# Tuning a minibinder against a leucine-rich repeat protein

The target is a leucine-rich repeat domain-containing protein from Gammaproteobacteria.

Target sequence: MSATSPILLTLAILLSLAGCSRQFAVTVNNRSIYDPRFPEGTRQVADSGLQGCLNLALNQGSIQDVAELTVLACPAAEISDLRGIGQLAGLQFLDLAANRISDLQPLAELSRLRGLSLPDNVITDISPLFAMPGLNAVILTGNPGISCSQLARLEQRLGPNLTRPSSCRN

Starting minibinder: QTRKERMLIFLQKFFEEMQREMENNKGEDREKLKERLWKKYLKRFKELTSDDDDDDIEEALKHVKKRFNFFFKFYLNQ

A model of the two together, with the target as the first chain:
Amino acid sequence: MSATSPILLTLAILLSLAGCSRQFAVTVNNRSIYDPRFPEGTRQVADSGLQGCLNLALNQGSIQDVAELTVLACPAAEISDLRGIGQLAGLQFLDLAANRISDLQPLAELSRLRGLSLPDNVITDISPLFAMPGLNAVILTGNPGISCSQLARLEQRLGPNLTRPSSCRN
Amino acid sequence: QTRKERMLIFLQKFFEEMQREMENNKGEDREKLKERLWKKYLKRFKELTSDDDDDDIEEALKHVKKRFNFFFKFYLNQ
């Protein structure tokens, strides 16, 4: 079978057709200083796909402070850069399925995160997850490059709450 | 709103509702709560995908159900 689920690809195709159809925003130093959906303008993340998804979530939930957001689902948003995600300090559940994520270090800032879904990314190093004290459920399917020893270490902590990729590195 | 935006809003709203229901209904039978939330979620998902091919929808449902089950399990393991 292919390395990726046809349905995650189908969902990715459906989601990728949307584009970023937002109102005009003005940015300085990769931070928005004028965004009518985001009056503070200083709570922006580095990745445009992540920012677009975040904007939809805040608007949907009528949340004005990004630190109050407890749940975020951003599948298939062409996300590759998680810098700035630590500003979402209240996150308890994060779904980043079917993106292009490899560097998990920014996730270590999410001290309240308990559920993490990362299937179908390009992850090889999951050591940042070892430092996340509240993390109790993780999906890592579709990341065949992850070290087998790191997966075993995480599995010792999570047991059946870790969904492993079908293959691993060494 | 585009199809992508509708799907992201659907997923976000679903997880927010699920979180609220789990926190507010600690005394409810967990399997009955799960069935009620799944029925609601499935109805909304079918509305969003009404124009898609039936075979693609069936395969998508398997993966969506896995994510639903994962989120539900995450709360039970608290």
């Amino acid at each position: 079978m292919s390395a990726t689920s046809p349905i995650l690809l189908t969902l990715a195709i459906l989601l990728s057709l949307a584009g970023c159809s937002r109102q005009f925003a003005v940015t300085v130093n990769n931070r928005s200083i004028y965004d009518p959906r985001f009056p503070e303008g200083t709570r922006q993340v580095a990745d445009s796909g992540l920012q677009g998804c975040l904007n939809l979530a805040l608007n949907q939930g009528s949340i004005q402070d990004v630190a109050e957001l407890t749940v975020l689902a951003c599948p298939a948003a062409e996300i590759s850069d998680l810098r700035g995600i630590g500003q979402l300090a209240g996150l308890q559940f994060l779904d980043l399925a079917a993106n292009r994520i490899s560097d998990l270090q920014p996730l270590a800032e999410l001290s309240r995160l308990r559920g993490l879904s990362l299937p179908d990314n390009v992850i090889t190093d999951i050591s940042p997850l070892f430092a996340m004290p509240g993390l109790n459920a993780v999906i890592l399917t579709g990341n065949p490059g992850i070290s087998c020893s790191q997966l075993a270490r995480l599995e010792q902590r999570l047991g059946p709450n870790l969904t492993r990729p079908s293959s691993c590195r060494n | 709103q585009t199809r992508k935006e509708r799907m992201l809003i659907f997923l976000q709203k679903f997880f927010e509702e699920m979180q609220r229901e789990m926190e507010n209904n600690k005394g409810e039978d967990r399997e009955k709560l799960k069935e009620r939330l799944w029925k609601k979620y499935l109805k909304r998902f079918k509305e969003l995908t009404s124009d898609d091919d039936d075979d693609d929808i069936e395969e998508a449902l398997k993966h969506v159900k896995k994510r639903f089950n994962f989120f539900f399990k995450f709360y039970l393991n608290q």

Every structure and binding outcome here is a computed prediction, with no measurement behind it.

1. In the binder's third helix, Phe71 and Phe74 rest on the target's Phe93, while Tyr75, like Lys4 in the first helix, only grazes the target. How would K4I/F71L/F74W/Y75L change engagement? Predicted engagement weakens sharply. No reliable bound structure emerges, so the contacts cannot say which substitution is responsible.

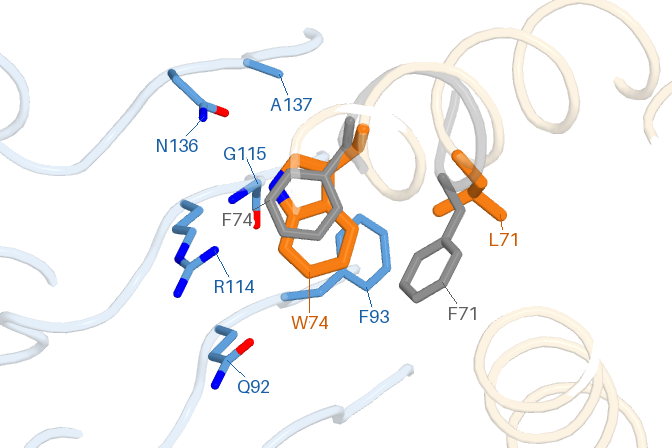
F74W and F71L near the target's Phe93 and Arg114, with old side chains gray, new ones orange and target residues blue. Each close-up shows one of several predicted models, with close polar atoms joined by dashes; the text goes by what most predictions agree on, which may be fewer bonds.

2. The binder's Arg67 forms a salt bridge with the target's Asp95, and its Phe70 covers a greasy patch including Phe93 and Ile139. Binder Glu16 hardly touches the target, and Met7 has no steady contact. Would M7E/E16D/R67Y/F70Q leave binding unaffected? No, predicted binding plummets. The complex cannot be modelled confidently, but losing both a charge pair and a hydrophobic anchor is a plausible cause.

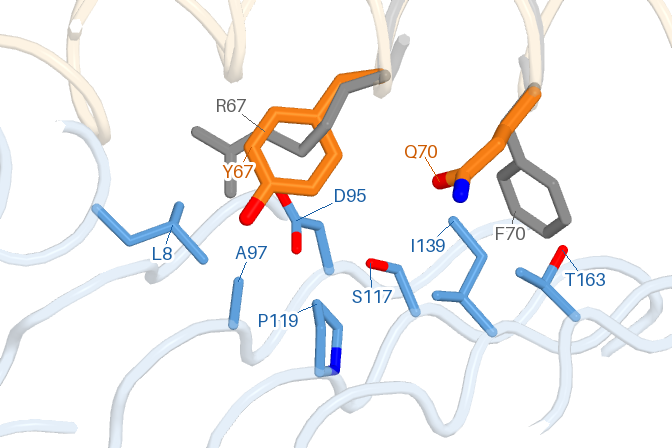
F70Q and R67Y laid onto the earlier pose, near the target's Asp95 and Ile139.

3. Binder Leu8, in the first helix, lies against the target's Leu56, Cys74 and Pro75, while binder Phe74 meets Phe93, Arg114, Gly115 and Asn136. Is binding lost with L8R/F74W? No, predicted binding improves, and this mutant becomes the current lead. Arg8 hydrogen-bonds to the backbone of the target's Pro75 and Ala76, and Trp74 reaches its Gln92. Arginine probably suits the exposed carbonyls of that loop, though either substitution could supply the gain.

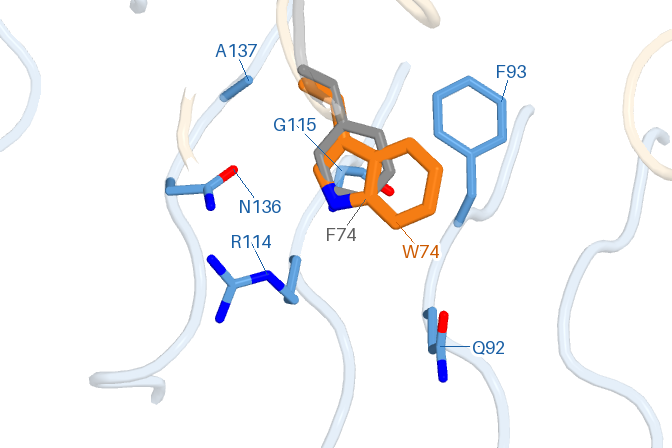
F74W beside the target's Gln92, Phe93 and Arg114.

4. Binder Gln12, also in the first helix, hydrogen-bonds to the backbone of the target's Val71 and Ala73, and binder Lys73 to that of Pro160. Is Q12N/K73I a worse binder than the current lead? Yes, it is predicted to bind worse. Asn12 keeps only the bond to Ala73, probably because it is shorter, and the Ile73 side chain cannot hydrogen-bond at all.

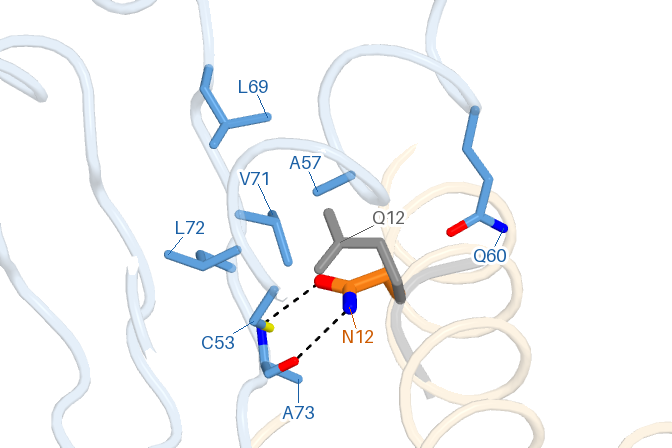
Q12N beside the target's Val71 and Ala73.

5. Further along the first helix, binder Phe15 sits on the target's Val71, Ala73 and Phe93, and binder Gln19 hydrogen-bonds to Thr70 and Gln92. What's the call on F15Y/Q19M: keep, cut or indifferent? Keep, as predicted binding improves. Tyr15 preserves the ring contacts and adds a hydrogen bond to the target's Asp95, while Met19 trades polar bonds for contact with Val71. Both seem to suit a hydrophobic surface with a polar rim.

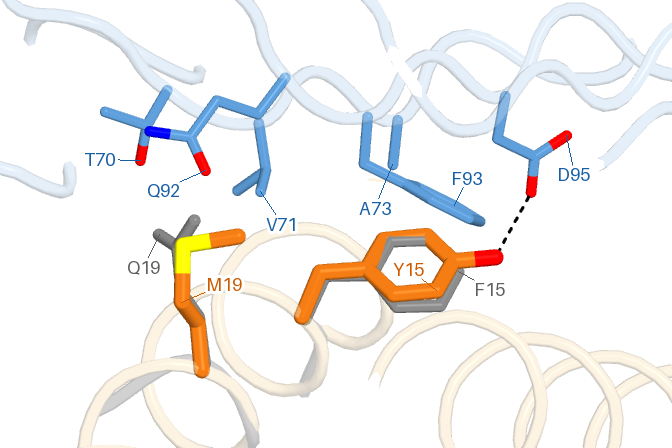
F15Y and Q19M near the target's Val71, Phe93 and Asp95.

6. Binder Gln12 bonds to the target's backbone, and binder Glu16 leans on its Val71. How would Q12V/E16W change engagement? Computed engagement falls steeply, leaving no trustworthy pose. Valine cannot make glutamine's side-chain bonds, and the bulky tryptophan may add crowding.

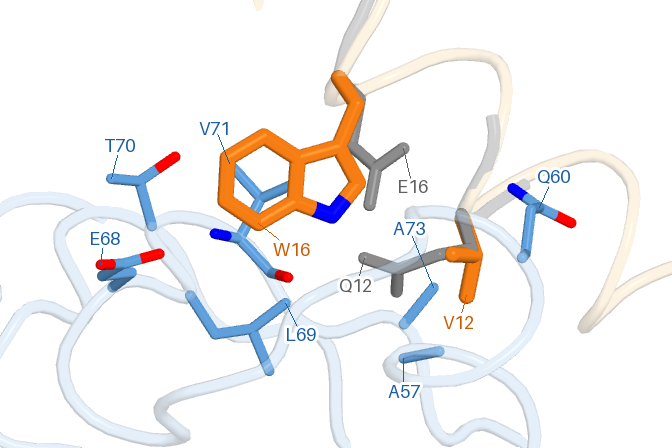
Q12V and E16W laid onto the earlier pose, near the target's Gln60, Val71 and Ala73.

7. Binder Gln12 grips the target strand at Val71 and Ala73, while binder Phe70 covers Phe93, Ala137, Val138 and Ile139. Is it true that Q12L/F70Y would leave binding unaffected? No, a large drop is predicted. The binder shifts, with Leu12 touching only the target's Ala57 and Tyr70 moving toward Ile139 and Thr163. The lost backbone bonds and an extra hydroxyl on a greasy patch may both contribute.

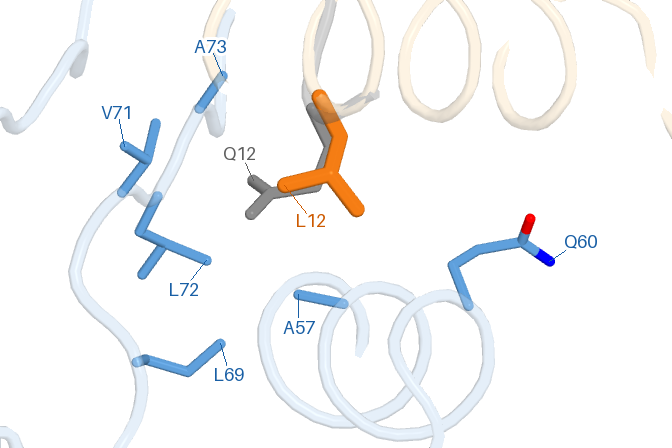
Q12L near the target's Ala57, Val71 and Ala73.

8. Besides Gln12's backbone bonds, the binder's Lys13, Met19 and Phe71 touch the target's Gln60, Val71 and Phe93, respectively. Is binding lost with Q12V/K13Q/M19A/F71Y? Yes, modelled binding declines severely. Tyr71 still meets the target's Phe93, but Val12 and Gln13 merely brush the surface and Ala19 loses steady contact. The first helix has probably lost too much grip.

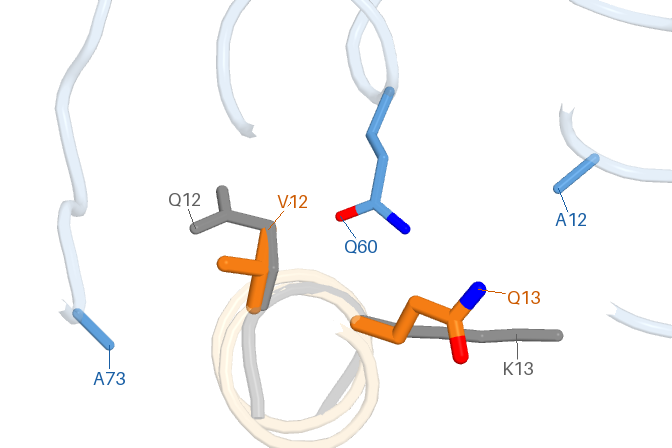
Q12V and K13Q near the target's Gln60 and Ala73, with the old binder laid onto the new pose.

9. Binder Arg8 bonds to the target's Pro75 loop, Phe71 rests on its Phe93, and the terminal Gln78 hydrogen-bonds to its Arg114. Does R8L/F71S/Q78H bind worse than the current lead? Yes, far worse in the prediction. Leu8 and His78 keep contact but lose their hydrogen bonds, and little Ser71 scarcely reaches the target's Phe93. The penalty may be spread across all three sites.

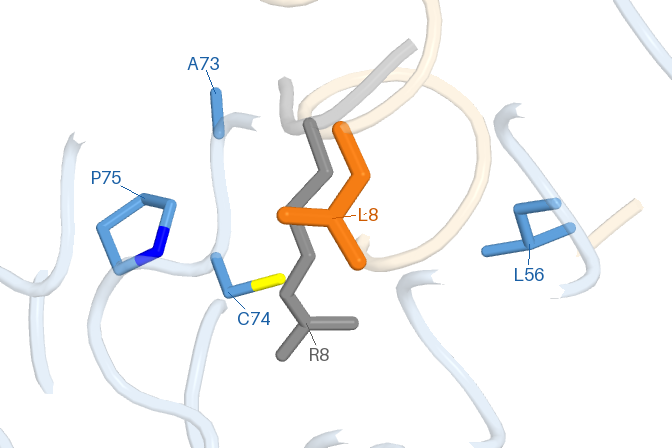
R8L near the target's Leu56 and Pro75, with the old binder laid onto the new pose.

10. Binder Trp74 spreads across the target's Phe93, Arg114 and neighbors and hydrogen-bonds to Asn136, while Tyr41 in the second helix has no steady target contact. Keep, cut or indifferent on Y41Q/W74T? Keep, since predicted binding rises. Thr74 covers less surface but bonds to the target's Asn136 through its backbone, and Gln41 stays off the interface. The contacts don't explain the gain, but they suggest a ring is optional at binder position 74.

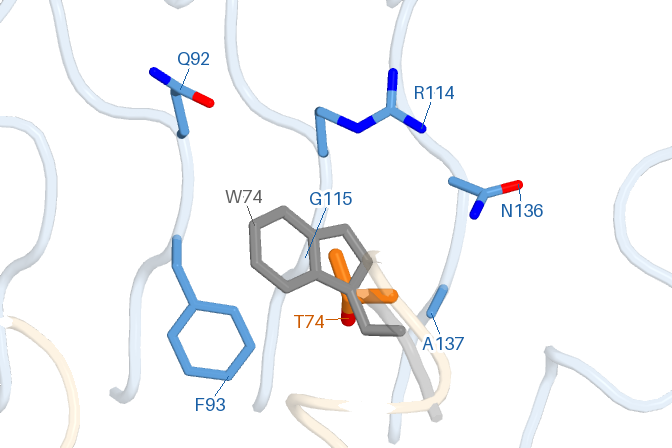
W74T near the target's Phe93, Arg114 and Asn136.

11. Binder Gln12 holds the target's backbone, Met19 touches its Val71 and Gln92, and Phe71 meets its Phe93. How would Q12N/M19F/F71Q change engagement? It is expected to weaken. Asn12 again misses the target's Val71, despite a new bond to Gln60. Phe19 and Gln71 both contact the target's Phe93, but binder Tyr15 and Phe70 lose touch with it, suggesting a disturbed aromatic cluster.

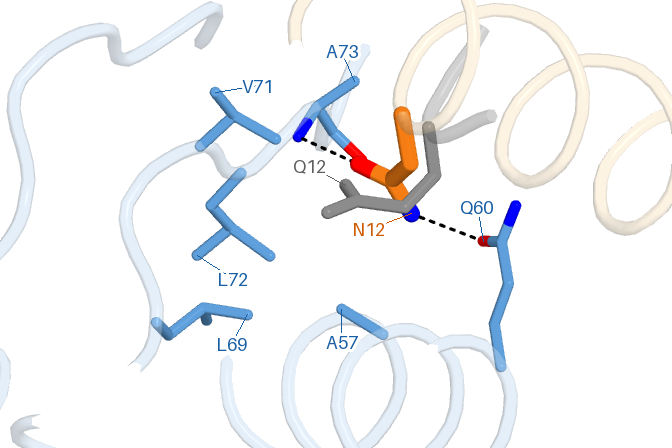
Q12N near the target's Gln60, Val71 and Ala73.

12. Binder Leu11 skims the target's Ala73 and Pro75, and binder Glu16 leans on Val71. Would L11I/E16D leave binding unaffected? Yes, it is essentially unchanged in the prediction, and the current lead stays. Both new side chains touch the target only lightly, so these conservative substitutions probably have little to disturb.

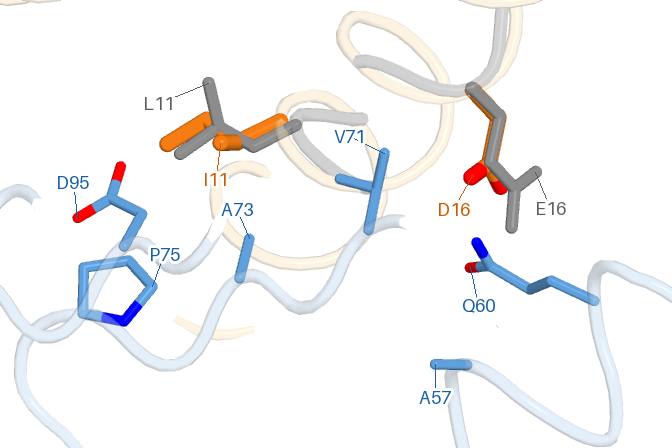
L11I and E16D near the target's Val71, Ala73 and Pro75.

13. Binder Thr74 contacts the target's Phe93, Arg114, Gly115 and Asn136. Binder Lys4 and Ile9 graze the target, and Leu76 has no steady contact. Is binding lost with K4D/I9V/T74W/L76A? No, a gain is predicted, making this the current lead. Trp74 recovers the target's Gln92 and Ala137, and Asp4 settles against the target's Ala76. Broader coverage may help, but the opposite change at position 74 also came with a gain, so tryptophan cannot claim the credit.

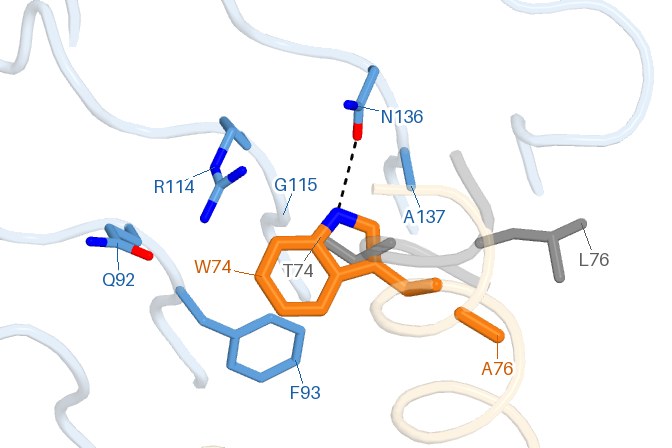
T74W and L76A, with the target's Phe93, Arg114 and Asn136.

14. Binder Arg67 pairs with the target's Asp95, Phe70 covers the patch around its Ile139, Gln78 bonds to its Arg114, and Val9 makes only faint contact. Is V9M/R67E/F70L/Q78E a worse binder than the current lead? Yes, it is predicted to be much worse. Leu70 still covers the patch and Glu78 gains a salt bridge with the target's Arg114, but Glu67 puts a negative charge beside Asp95. That repulsion is a likely contributor.

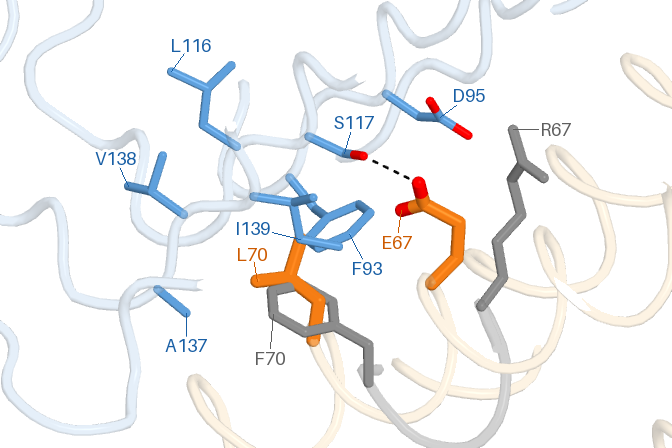
F70L and R67E near the target's Phe93, Asp95 and Ile139.

15. Binder Leu48 and Asp55, in the second and third helices, make no steady target contact. What's the call on L48H/D55E? Indifferent: predicted binding is flat, and the current lead stays. Both replacements also remain off the interface, which probably explains the result.

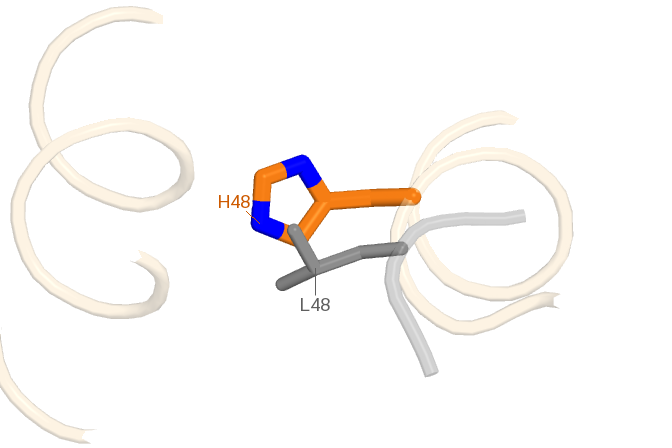
L48H, with no target residue close enough to draw.

16. Binder Arg44 in the second helix, Asp52 in the following loop and Val64 in the third helix also lack steady target contacts. How would R44K/D52Y/V64F change engagement? Predicted engagement strengthens, and this mutant becomes the current lead. None of the new residues engages the target, so the contacts offer no explanation, though an effect on the binder's own fold is possible.

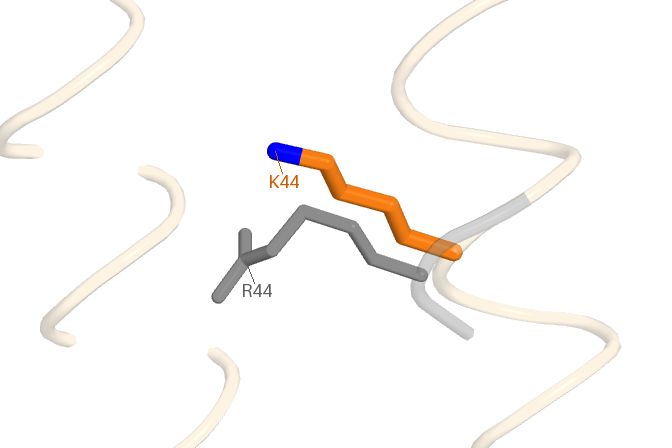
R44K, with no target residue close enough to draw.

17. Binder Gln12 bonds to the backbone of the target's Val71 and Ala73, while binder Lys73 now only brushes Pro160 and Asn161. Is it true that Q12D/K73Y would leave binding unaffected? No, predicted binding drops sharply. Asp12 keeps only the bond to the target's Ala73, and Tyr73 makes no steady contact. Aspartate is short and cannot donate a hydrogen bond when charged, so it is probably a poor stand-in for glutamine.

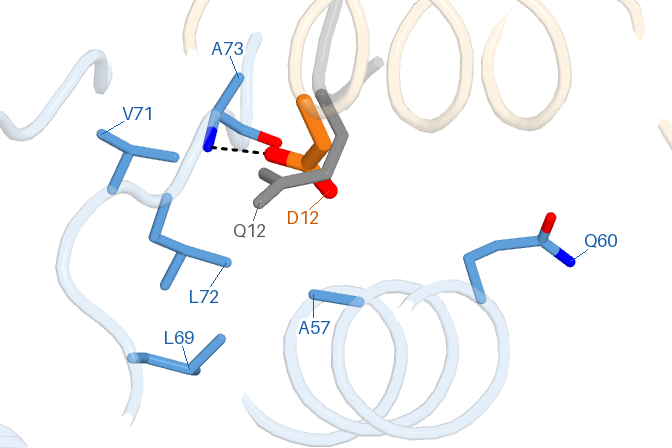
Q12D beside the target's Val71 and Ala73.

The best design overall is mutant 16, which has a confidently modelled interface and is predicted to bind far better than the starting binder. It carries K4D/L8R/I9V/F15Y/Q19M/Y41Q/R44K/D52Y/V64F/F74W/L76A.

Final sequence: QTRDERMRVFLQKFYEEMMREMENNKGEDREKLKERLWKKQLKKFKELTSDYDDDDIEEALKHFKKRFNFFFKWYANQ

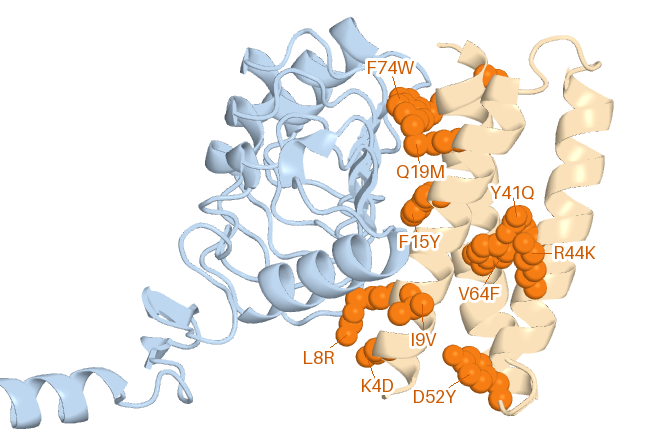
The final complex, with the target pale blue, the binder pale orange and side chains that differ from the start as orange spheres.

So what does this target want? Substitutions always came in groups, so each preference is an inference. On the binder's first helix, the predictions favor long polar side chains that reach the target's backbone: Arg8 for the loop at Pro75 and Ala76, and Gln12 for the strand at Val71 and Ala73. They also favor Tyr15, which joins hydrophobic contact to a bond with the target's Asp95, alongside Met19 on its Val71.

On the third helix, the predictions favor a positive charge at binder position 67 opposite the target's Asp95, and phenylalanines at 70 and 71 around its Phe93. Binder position 74 is more forgiving, accepting tryptophan or threonine, and the terminal Gln78 adds a bond to the target's Arg114.

The predictions argue against an acid facing Asp95, and against smaller or more polar replacements for those two phenylalanines. Most consistently, they argue for leaving binder Gln12 alone: every mutant that makes it shorter, hydrophobic or acidic is predicted to bind worse.